User: What surface does this 89-residue minibinder cover on its target, a bacterial cupin type-2 domain-containing protein?

Target: MFYNVLKAKDIIDIDHEKFEHKRLLEKDNSSLTIIGLKKDEIIDTHTSESDAAVYVIDGEIELHFDAEKFKLDKGEILMFKKDKEHKVLALKDSKFFLIKI

Starting binder: GSEEEARRMSIEELVENAAAAARAKDKEGFVRYAREFARRYRALNPGEKGEKDARELVEEILEAAEDMEVGALIFIRVLRRQLKKLQAQ

A model of the two together, with the target as the first chain:
Amino acid sequence: MFYNVLKAKDIIDIDHEKFEHKRLLEKDNSSLTIIGLKKDEIIDTHTSESDAAVYVIDGEIELHFDAEKFKLDKGEILMFKKDKEHKVLALKDSKFFLIKI
Amino acid sequence: GSEEEARRMSIEELVENAAAAARAKDKEGFVRYAREFARRYRALNPGEKGEKDARELVEEILEAAEDMEVGALIFIRVLRRQLKKLQAQ
């Protein structure tokens, strides 16, 4: 993938049985990952050991934290601290970047 | 618990136990249950395509296991979709 111009929404395909999690860059504890979810799918409650950001490439997701919910659609980004429990819900078929630093 | 225990589980139990292992960040358990799912998938989908798809599942399981913070949790959705497809027939 290096030295190739890609359309982010085309890097993964969420309409098939294939794994929709692709680590695009990784160094030490930092990473850039592209993730796909079908409508109504959930990434179950978890924490990140690194500060993180979620940038929505296509679709619409919600991130549910203890006291707050954040709805994100195409072009929106949410940054959050490590060790905060959250889950991710797809309101429709969605693709997003996960950045950990 | 072990590979013998996983071989006695239903395919539904395999997915749920893989999910529980992913939530607990239990890499060994996640890989064990997910790999047994792939073995069952191969048995249920004989032929060249089924073999190829099962090999790809194993590769993806190992890749997902390298990120027990979120990768394994994301991969559980793949297992749940495959289970649904098998049950829809």

Advisor: It covers several strands and their neighboring loops. Target F19, H21, I35 and I43 form a largely nonpolar patch, bordered by charged residues including E20, E41, D44, E49 and K100. The binder meets this surface mainly with helices 4 and 5 and the loop between them. Every structure here, and every gain, loss or lack of change, is computed rather than measured.

User: Each trial edits the best design so far, the parent. What does L73Q in helix 5 do?

Advisor: It is predicted to be neutral. Leucine rests against target H46, while the more polar glutamine lies against target D44, so this parent seems not to depend on that leucine contact. The starting design remains the parent.

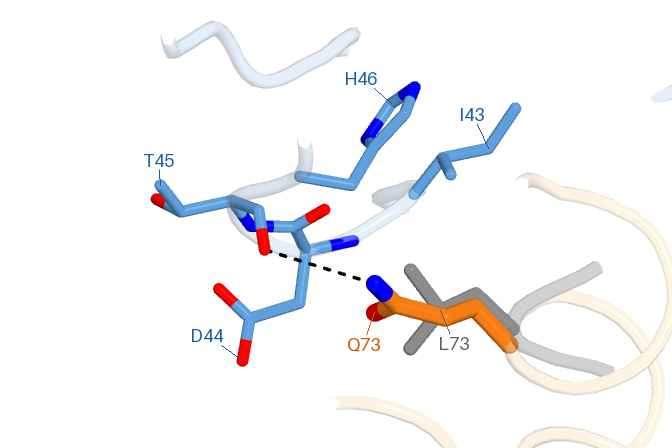
L73Q is shown with the old side chain gray, the new one orange, and target I43, D44, T45 and H46 blue. Only one of the repeated predictions is pictured each time, with dashes for its possible hydrogen bonds; the text counts only contacts that most of the models share.

User: What about R23I in helix 2 with R77Y in helix 5?

Advisor: Predicted binding is greatly reduced, and the binder has no reliable placement. In the parent, binder R23 forms a salt bridge with target D44, and R77 with target E20 and E41. Removing both positive charges from an acidic surface is the likely cost.

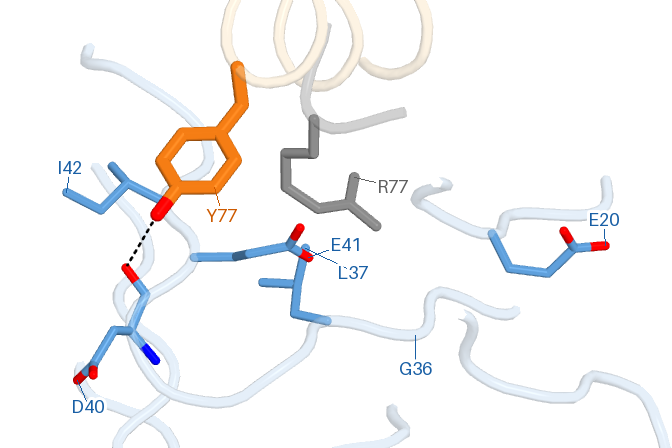
R77Y is shown with target E20, G36, L37 and E41.

User: And R23N with E60R in helix 4?

Advisor: The pair scores below the parent, with an uncertain pose. Asparagine cannot keep the salt bridge to target D44. Binder E60 hydrogen-bonds to the backbone of target F19 and touches target K18, which an arginine might repel.

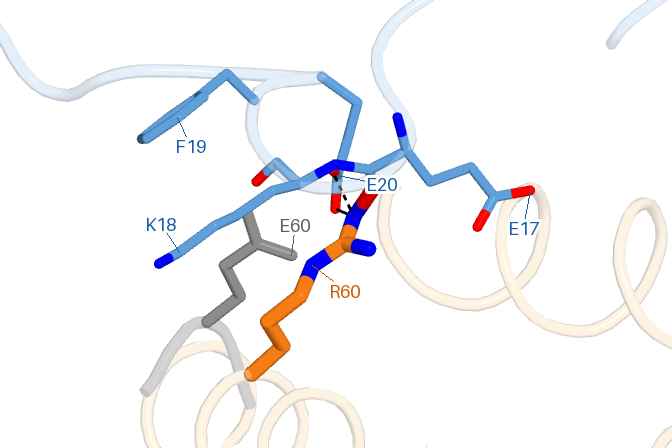
E60R appears beside target E17, K18, F19 and E20.

User: How do V70L in the loop and F75Q in helix 5 fare?

Advisor: Predicted binding is essentially unchanged, so the parent stays. Leucine keeps valine's contact with target H46. Glutamine only grazes target F19 and H21, where phenylalanine sits against F19, suggesting the binder's ring is dispensable in this combination.

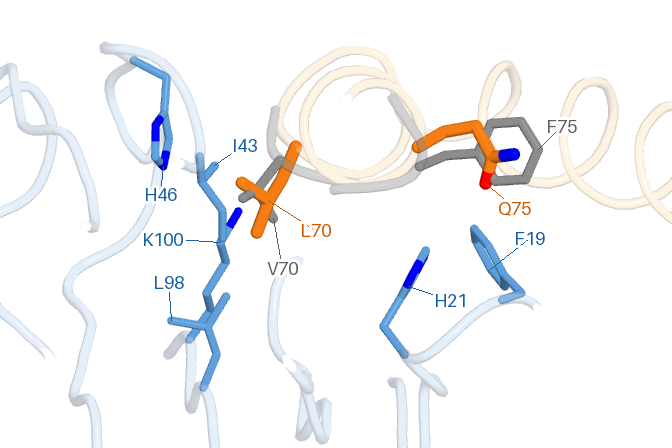
V70L and F75Q are drawn with target F19, H21, I43 and H46.

User: What follows from E69D in the loop and Q82R in helix 5?

Advisor: The modelled interface improves, and both edits carry forward. The shorter aspartate keeps the hydrogen bond to target E49's backbone and the salt bridge to target K100, and now also packs against that lysine. Position 82 only brushes target E17 either way. Binder K25 gains a bond to target T47's backbone, but this trial cannot divide the credit.

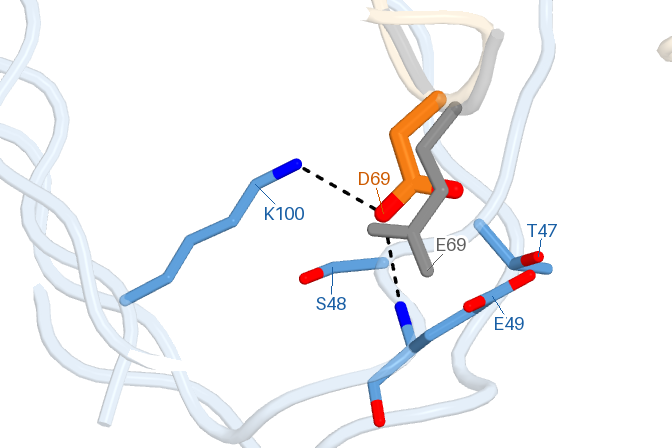
E69D is shown with target T47, S48, E49 and K100.

User: What about D69T with R81E in helix 5?

Advisor: The predicted effect is negative. Threonine hydrogen-bonds to target K100 but gives up the salt bridge and the contacts with target S48 and E49. Reversing the charge at 81 removes a salt bridge to target E41 and a bond to target H16's backbone. Either loss could matter.

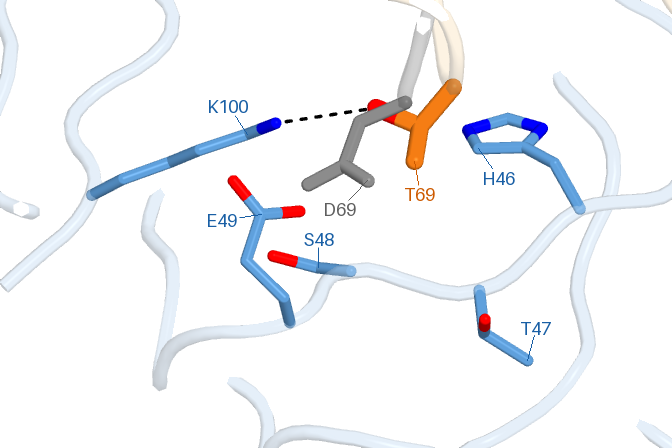
D69T appears with target S48, E49 and K100.

User: And E63I in helix 4 with R81K?

Advisor: They score level with the parent and are not kept. Isoleucine makes fuller contact with target F19 than glutamate does. Lysine preserves the positive charge and the links to target E41 and H16, which may explain why it is tolerated.

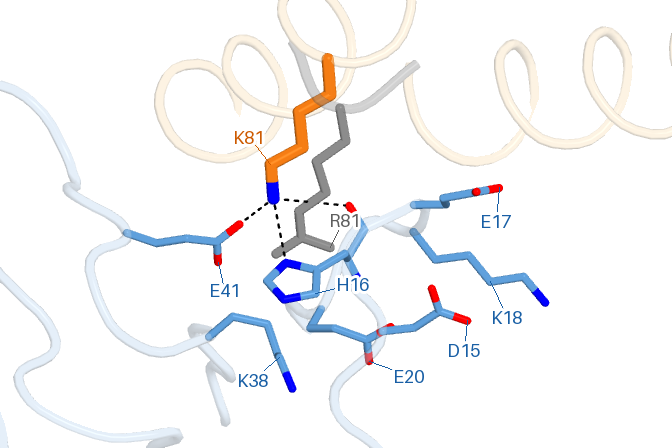
R81K is drawn with target H16, E20 and E41.

User: What happens with the loop edits K25R and D69N, plus L73K and F75I?

Advisor: The set is predicted to be strongly deleterious, leaving no dependable pose. In the parent, these positions touch target T47, K100, H46 and F19, respectively. Neutralizing D69 and putting a charge in place of leucine are plausible causes, though neither is isolated.

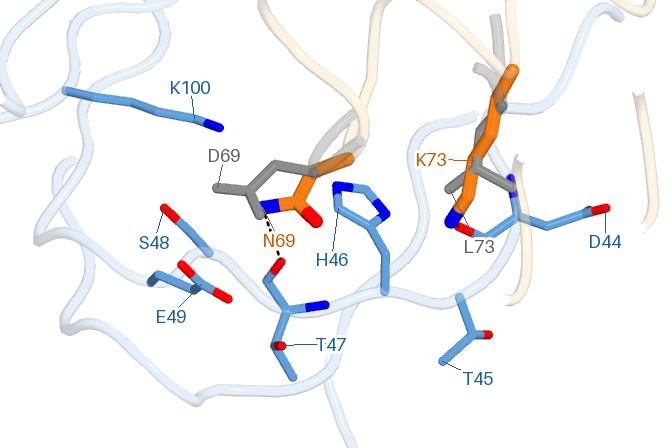
D69N and L73K are shown with target H46, S48, E49 and K100.

User: How about A19S in helix 2, A43E in helix 3, V70T and L73A?

Advisor: Predicted binding is greatly improved, and all four enter the parent. Serine adds a hydrogen bond to target D44. Threonine, shaped like valine but bearing a hydroxyl, bonds to target K100 and touches S48 there. Positions 70 and 73 both release target I43 while keeping H46, and binder E43 makes no lasting contact. The smaller alanine may let the new polar contacts form, but individual contributions are unknown.

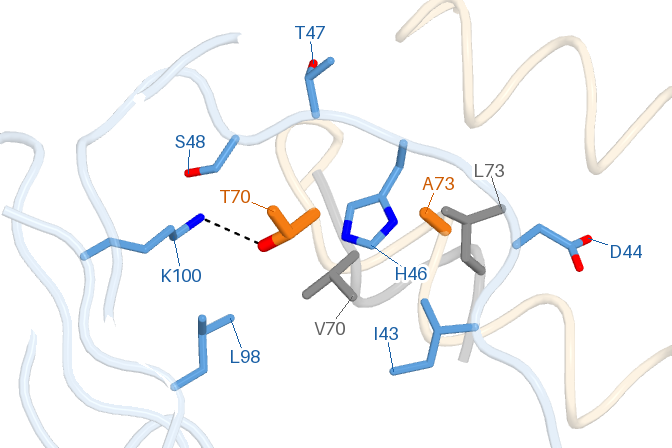
V70T and L73A appear with target I43, H46, S48 and K100.

User: What do R23G, D67P, I74V and R77E do together?

Advisor: They score far below the parent, and the pose is unresolved. Binder R23 can no longer pair with target E85, nor loop residue D67 with target R23 and K100. Valine offers the nonpolar patch less bulk, and glutamate at 77 would face the acidic target E20 and E41. Several penalties probably add up.

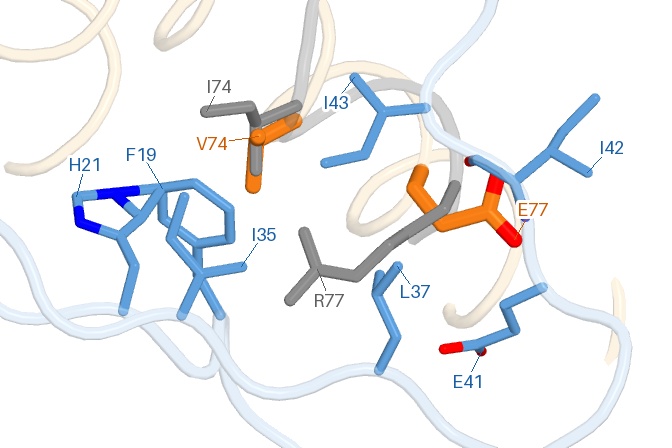
R77E and I74V are drawn with target H21, I35, E41 and I43.

User: And K25R with F75D?

Advisor: The predicted effect is strongly negative, with no trustworthy placement. Binder K25 hydrogen-bonds to target T47, a geometry arginine may not match. Aspartate at 75 would put a charge against the ring of target F19, plausibly costlier than the earlier neutral glutamine.

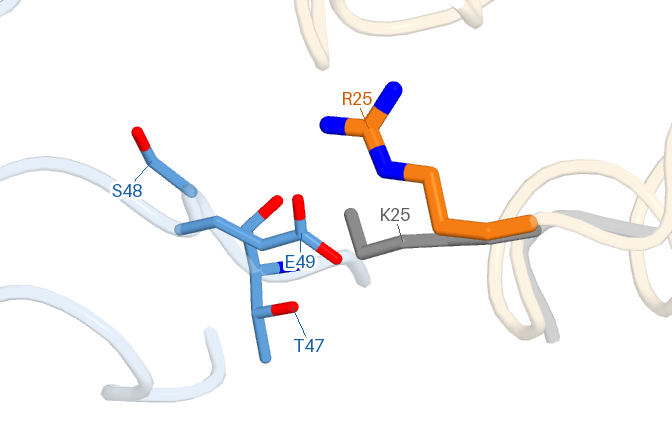
K25R is shown with target T47, S48 and E49, the variant laid onto the parent's pose.

User: What does D69P do alone?

Advisor: The modelled interface deteriorates sharply. Proline only skims target T47 and E49, losing aspartate's backbone hydrogen bond to E49 and its salt bridge to target K100. Binder K25 also loses target T47, suggesting that D69 helps position nearby contacts.

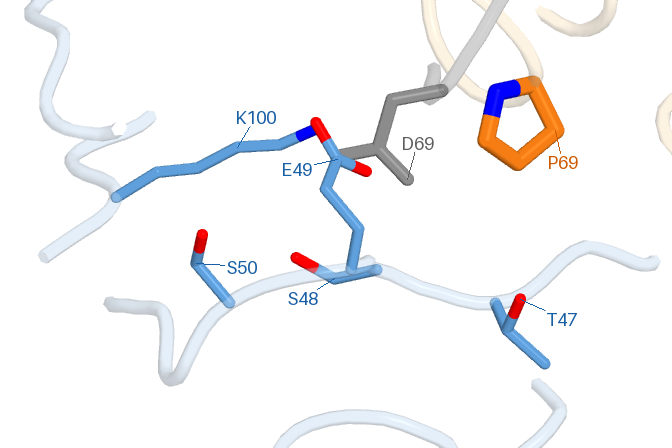
D69P appears with target T47, S48, E49 and K100.

User: What about going back to glutamate, D69E?

Advisor: Predicted binding is greatly reduced. Glutamate retains the bonds to target E49 and K100, but both it and binder T70 lose contact with target S48. Charge alone is apparently insufficient, and the extra methylene may spoil the loop's fit.

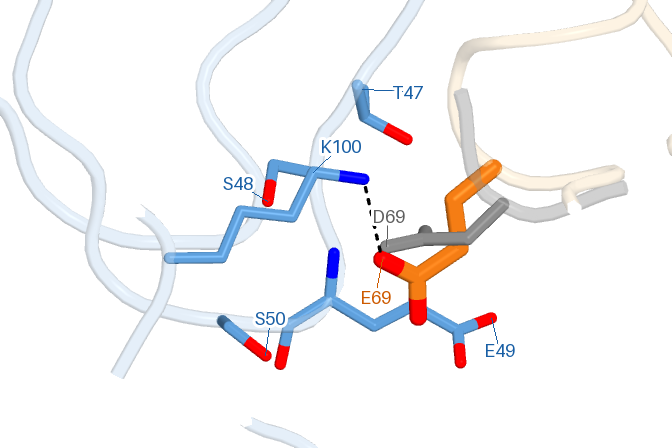
D69E is drawn with target S48, E49 and K100.

User: How do R23K, D69L, R81V and K85R fare?

Advisor: They score far below the parent, without a settled pose. Two swaps conserve charge, but leucine cannot replace D69's polar bonds, and valine cannot reproduce R81's salt bridges to target E20 and E41. The other results at 69 make D69L a suspect.

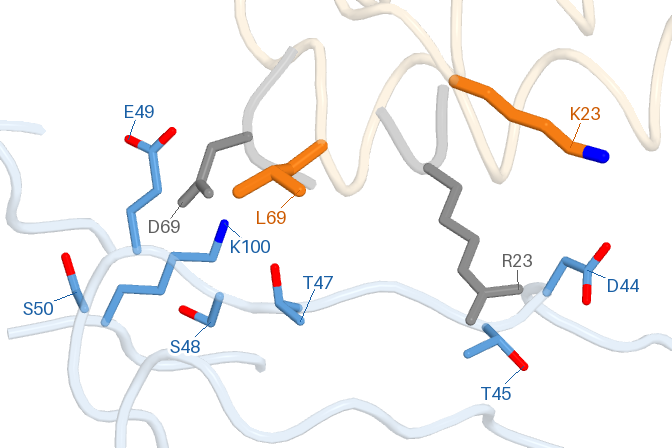
Binder edits D69L and R23K are shown with target T45, S48, E49 and K100.

User: And D69E, T70L, I76L and R82Q?

Advisor: This combination is predicted to be highly deleterious. Leucine at 70 loses the hydrogen bond to target K100, and glutamine loses the salt bridge that R82 makes to target E17 in this parent. Leucine at 76 gains contact with target D44. Since D69E alone is very costly, the others' share is unclear.

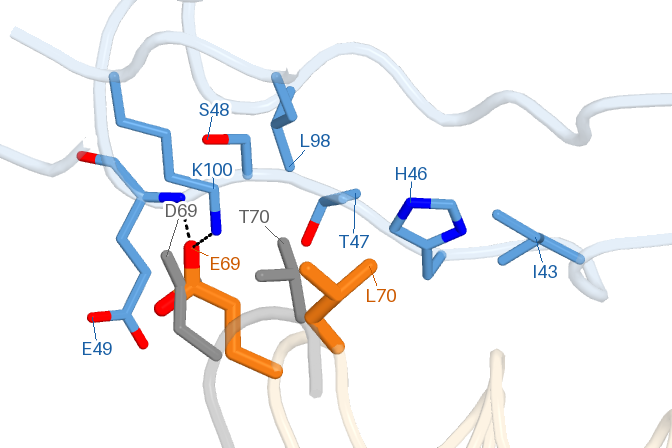
D69E and T70L appear with target H46, S48, E49 and K100.

User: What about A73L with R81K?

Advisor: The modelled interface deteriorates greatly. Leucine still touches target H46, but binder S19 and R23 lose their links to target D44, T45 and E85. Lysine lacks arginine's backbone hydrogen bonds and salt bridges here, merely resting on target H16. Its earlier tolerance hints that bulk at 73 is a problem, although that trial has a different parent.

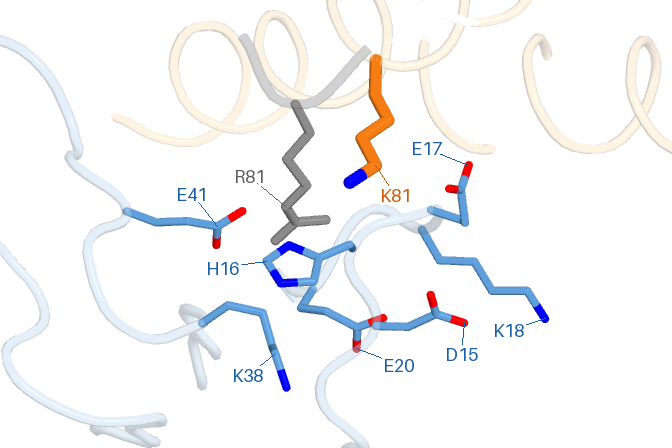
R81K is shown with target D15, H16, K18, E20 and E41.

User: What does R81N do by itself?

Advisor: It is predicted to be neutral, and the parent stays. Asparagine gives up the salt bridges but hydrogen-bonds to target E41 and the backbone of target H16. Polar contacts therefore seem sufficient here without a positive charge.

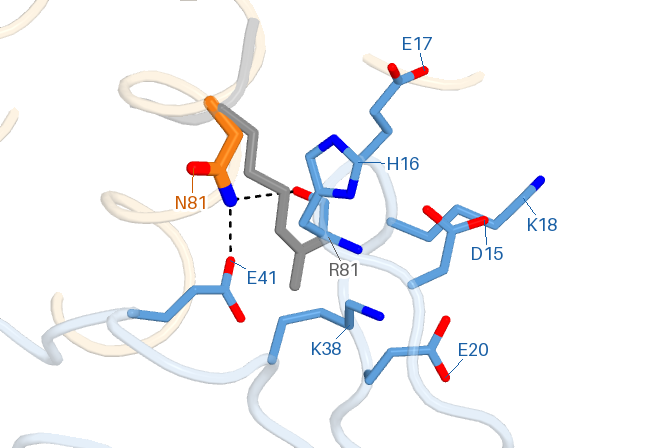
R81N is drawn with target H16, E20 and E41.

User: And I74Y in helix 5?

Advisor: The edit is predicted to be beneficial and is kept. Tyrosine retains isoleucine's contacts with target H21, I35 and I43, and also reaches target F19, H46, F96 and L98. The larger aromatic side chain probably fills this patch more completely.

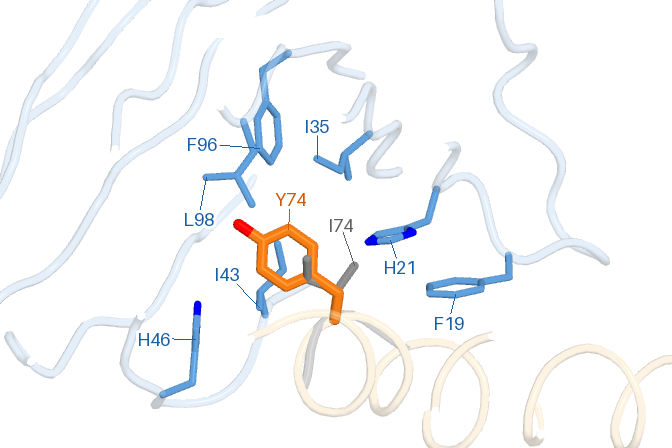
I74Y appears among target F19, H21, I35, I43, H46, F96 and L98.

User: How does D69P fare with that tyrosine present?

Advisor: It scores far below the parent and is dropped. Proline touches target E49 but loses the backbone bond there and the salt bridge to target K100, while binder K25 again releases target T47. The added aromatic packing apparently cannot compensate.

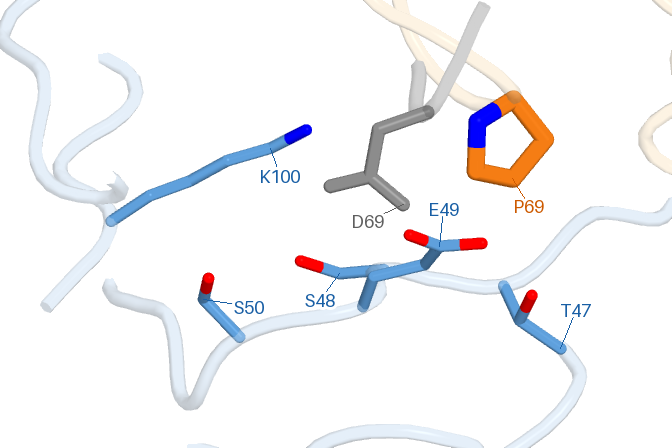
D69P is shown beside target T47, S48, E49 and K100.

User: Which design is best overall, and what does this target want from a binder?

Advisor: The best carries A19S, A43E, E69D, V70T, L73A, I74Y and Q82R, and its predicted binding is greatly improved over the start.

Final binder: GSEEEARRMSIEELVENASAAARAKDKEGFVRYAREFARRYRELNPGEKGEKDARELVEEILEAAEDMDTGAAYFIRVLRRRLKKLQAQ

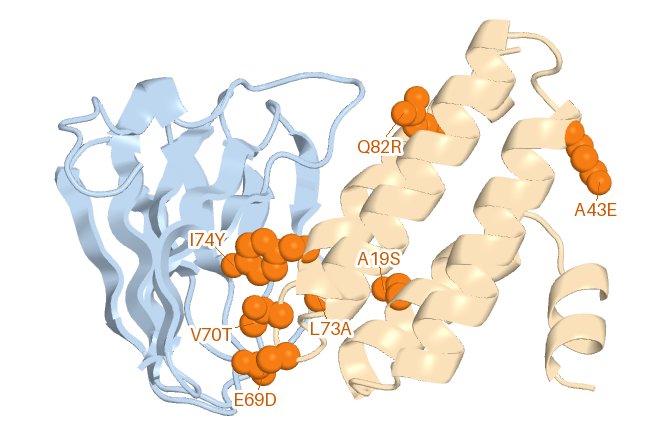
The final complex is shown with the target pale blue, the binder pale orange, and side chains that differ from the start as orange spheres.

The predictions favor tyrosine at binder position 74, filling the nonpolar patch on the strands, and aspartate at 69, linking target K100 with the backbone of target E49. Single edits support both choices. They also favor threonine at 70, a small residue at 73 and serine at 19, though these are supported as a group.

Around that core, the favored design sets binder A64, F75 and V78 against target F19, and binder K25 against target T47. Positive side chains along helix 5 meet the acidic rim: R77 and R81 pair with target E20 and E41, R80 with target D44, and R82 and K85 with target E17. Position 81 also accepts asparagine.

The predictions most clearly disfavor proline or the longer glutamate at 69. On the weaker evidence of combined edits, they also argue against replacing binder R23 or R77, restoring bulk at 73, or placing acidic side chains at 75, 77 or 81.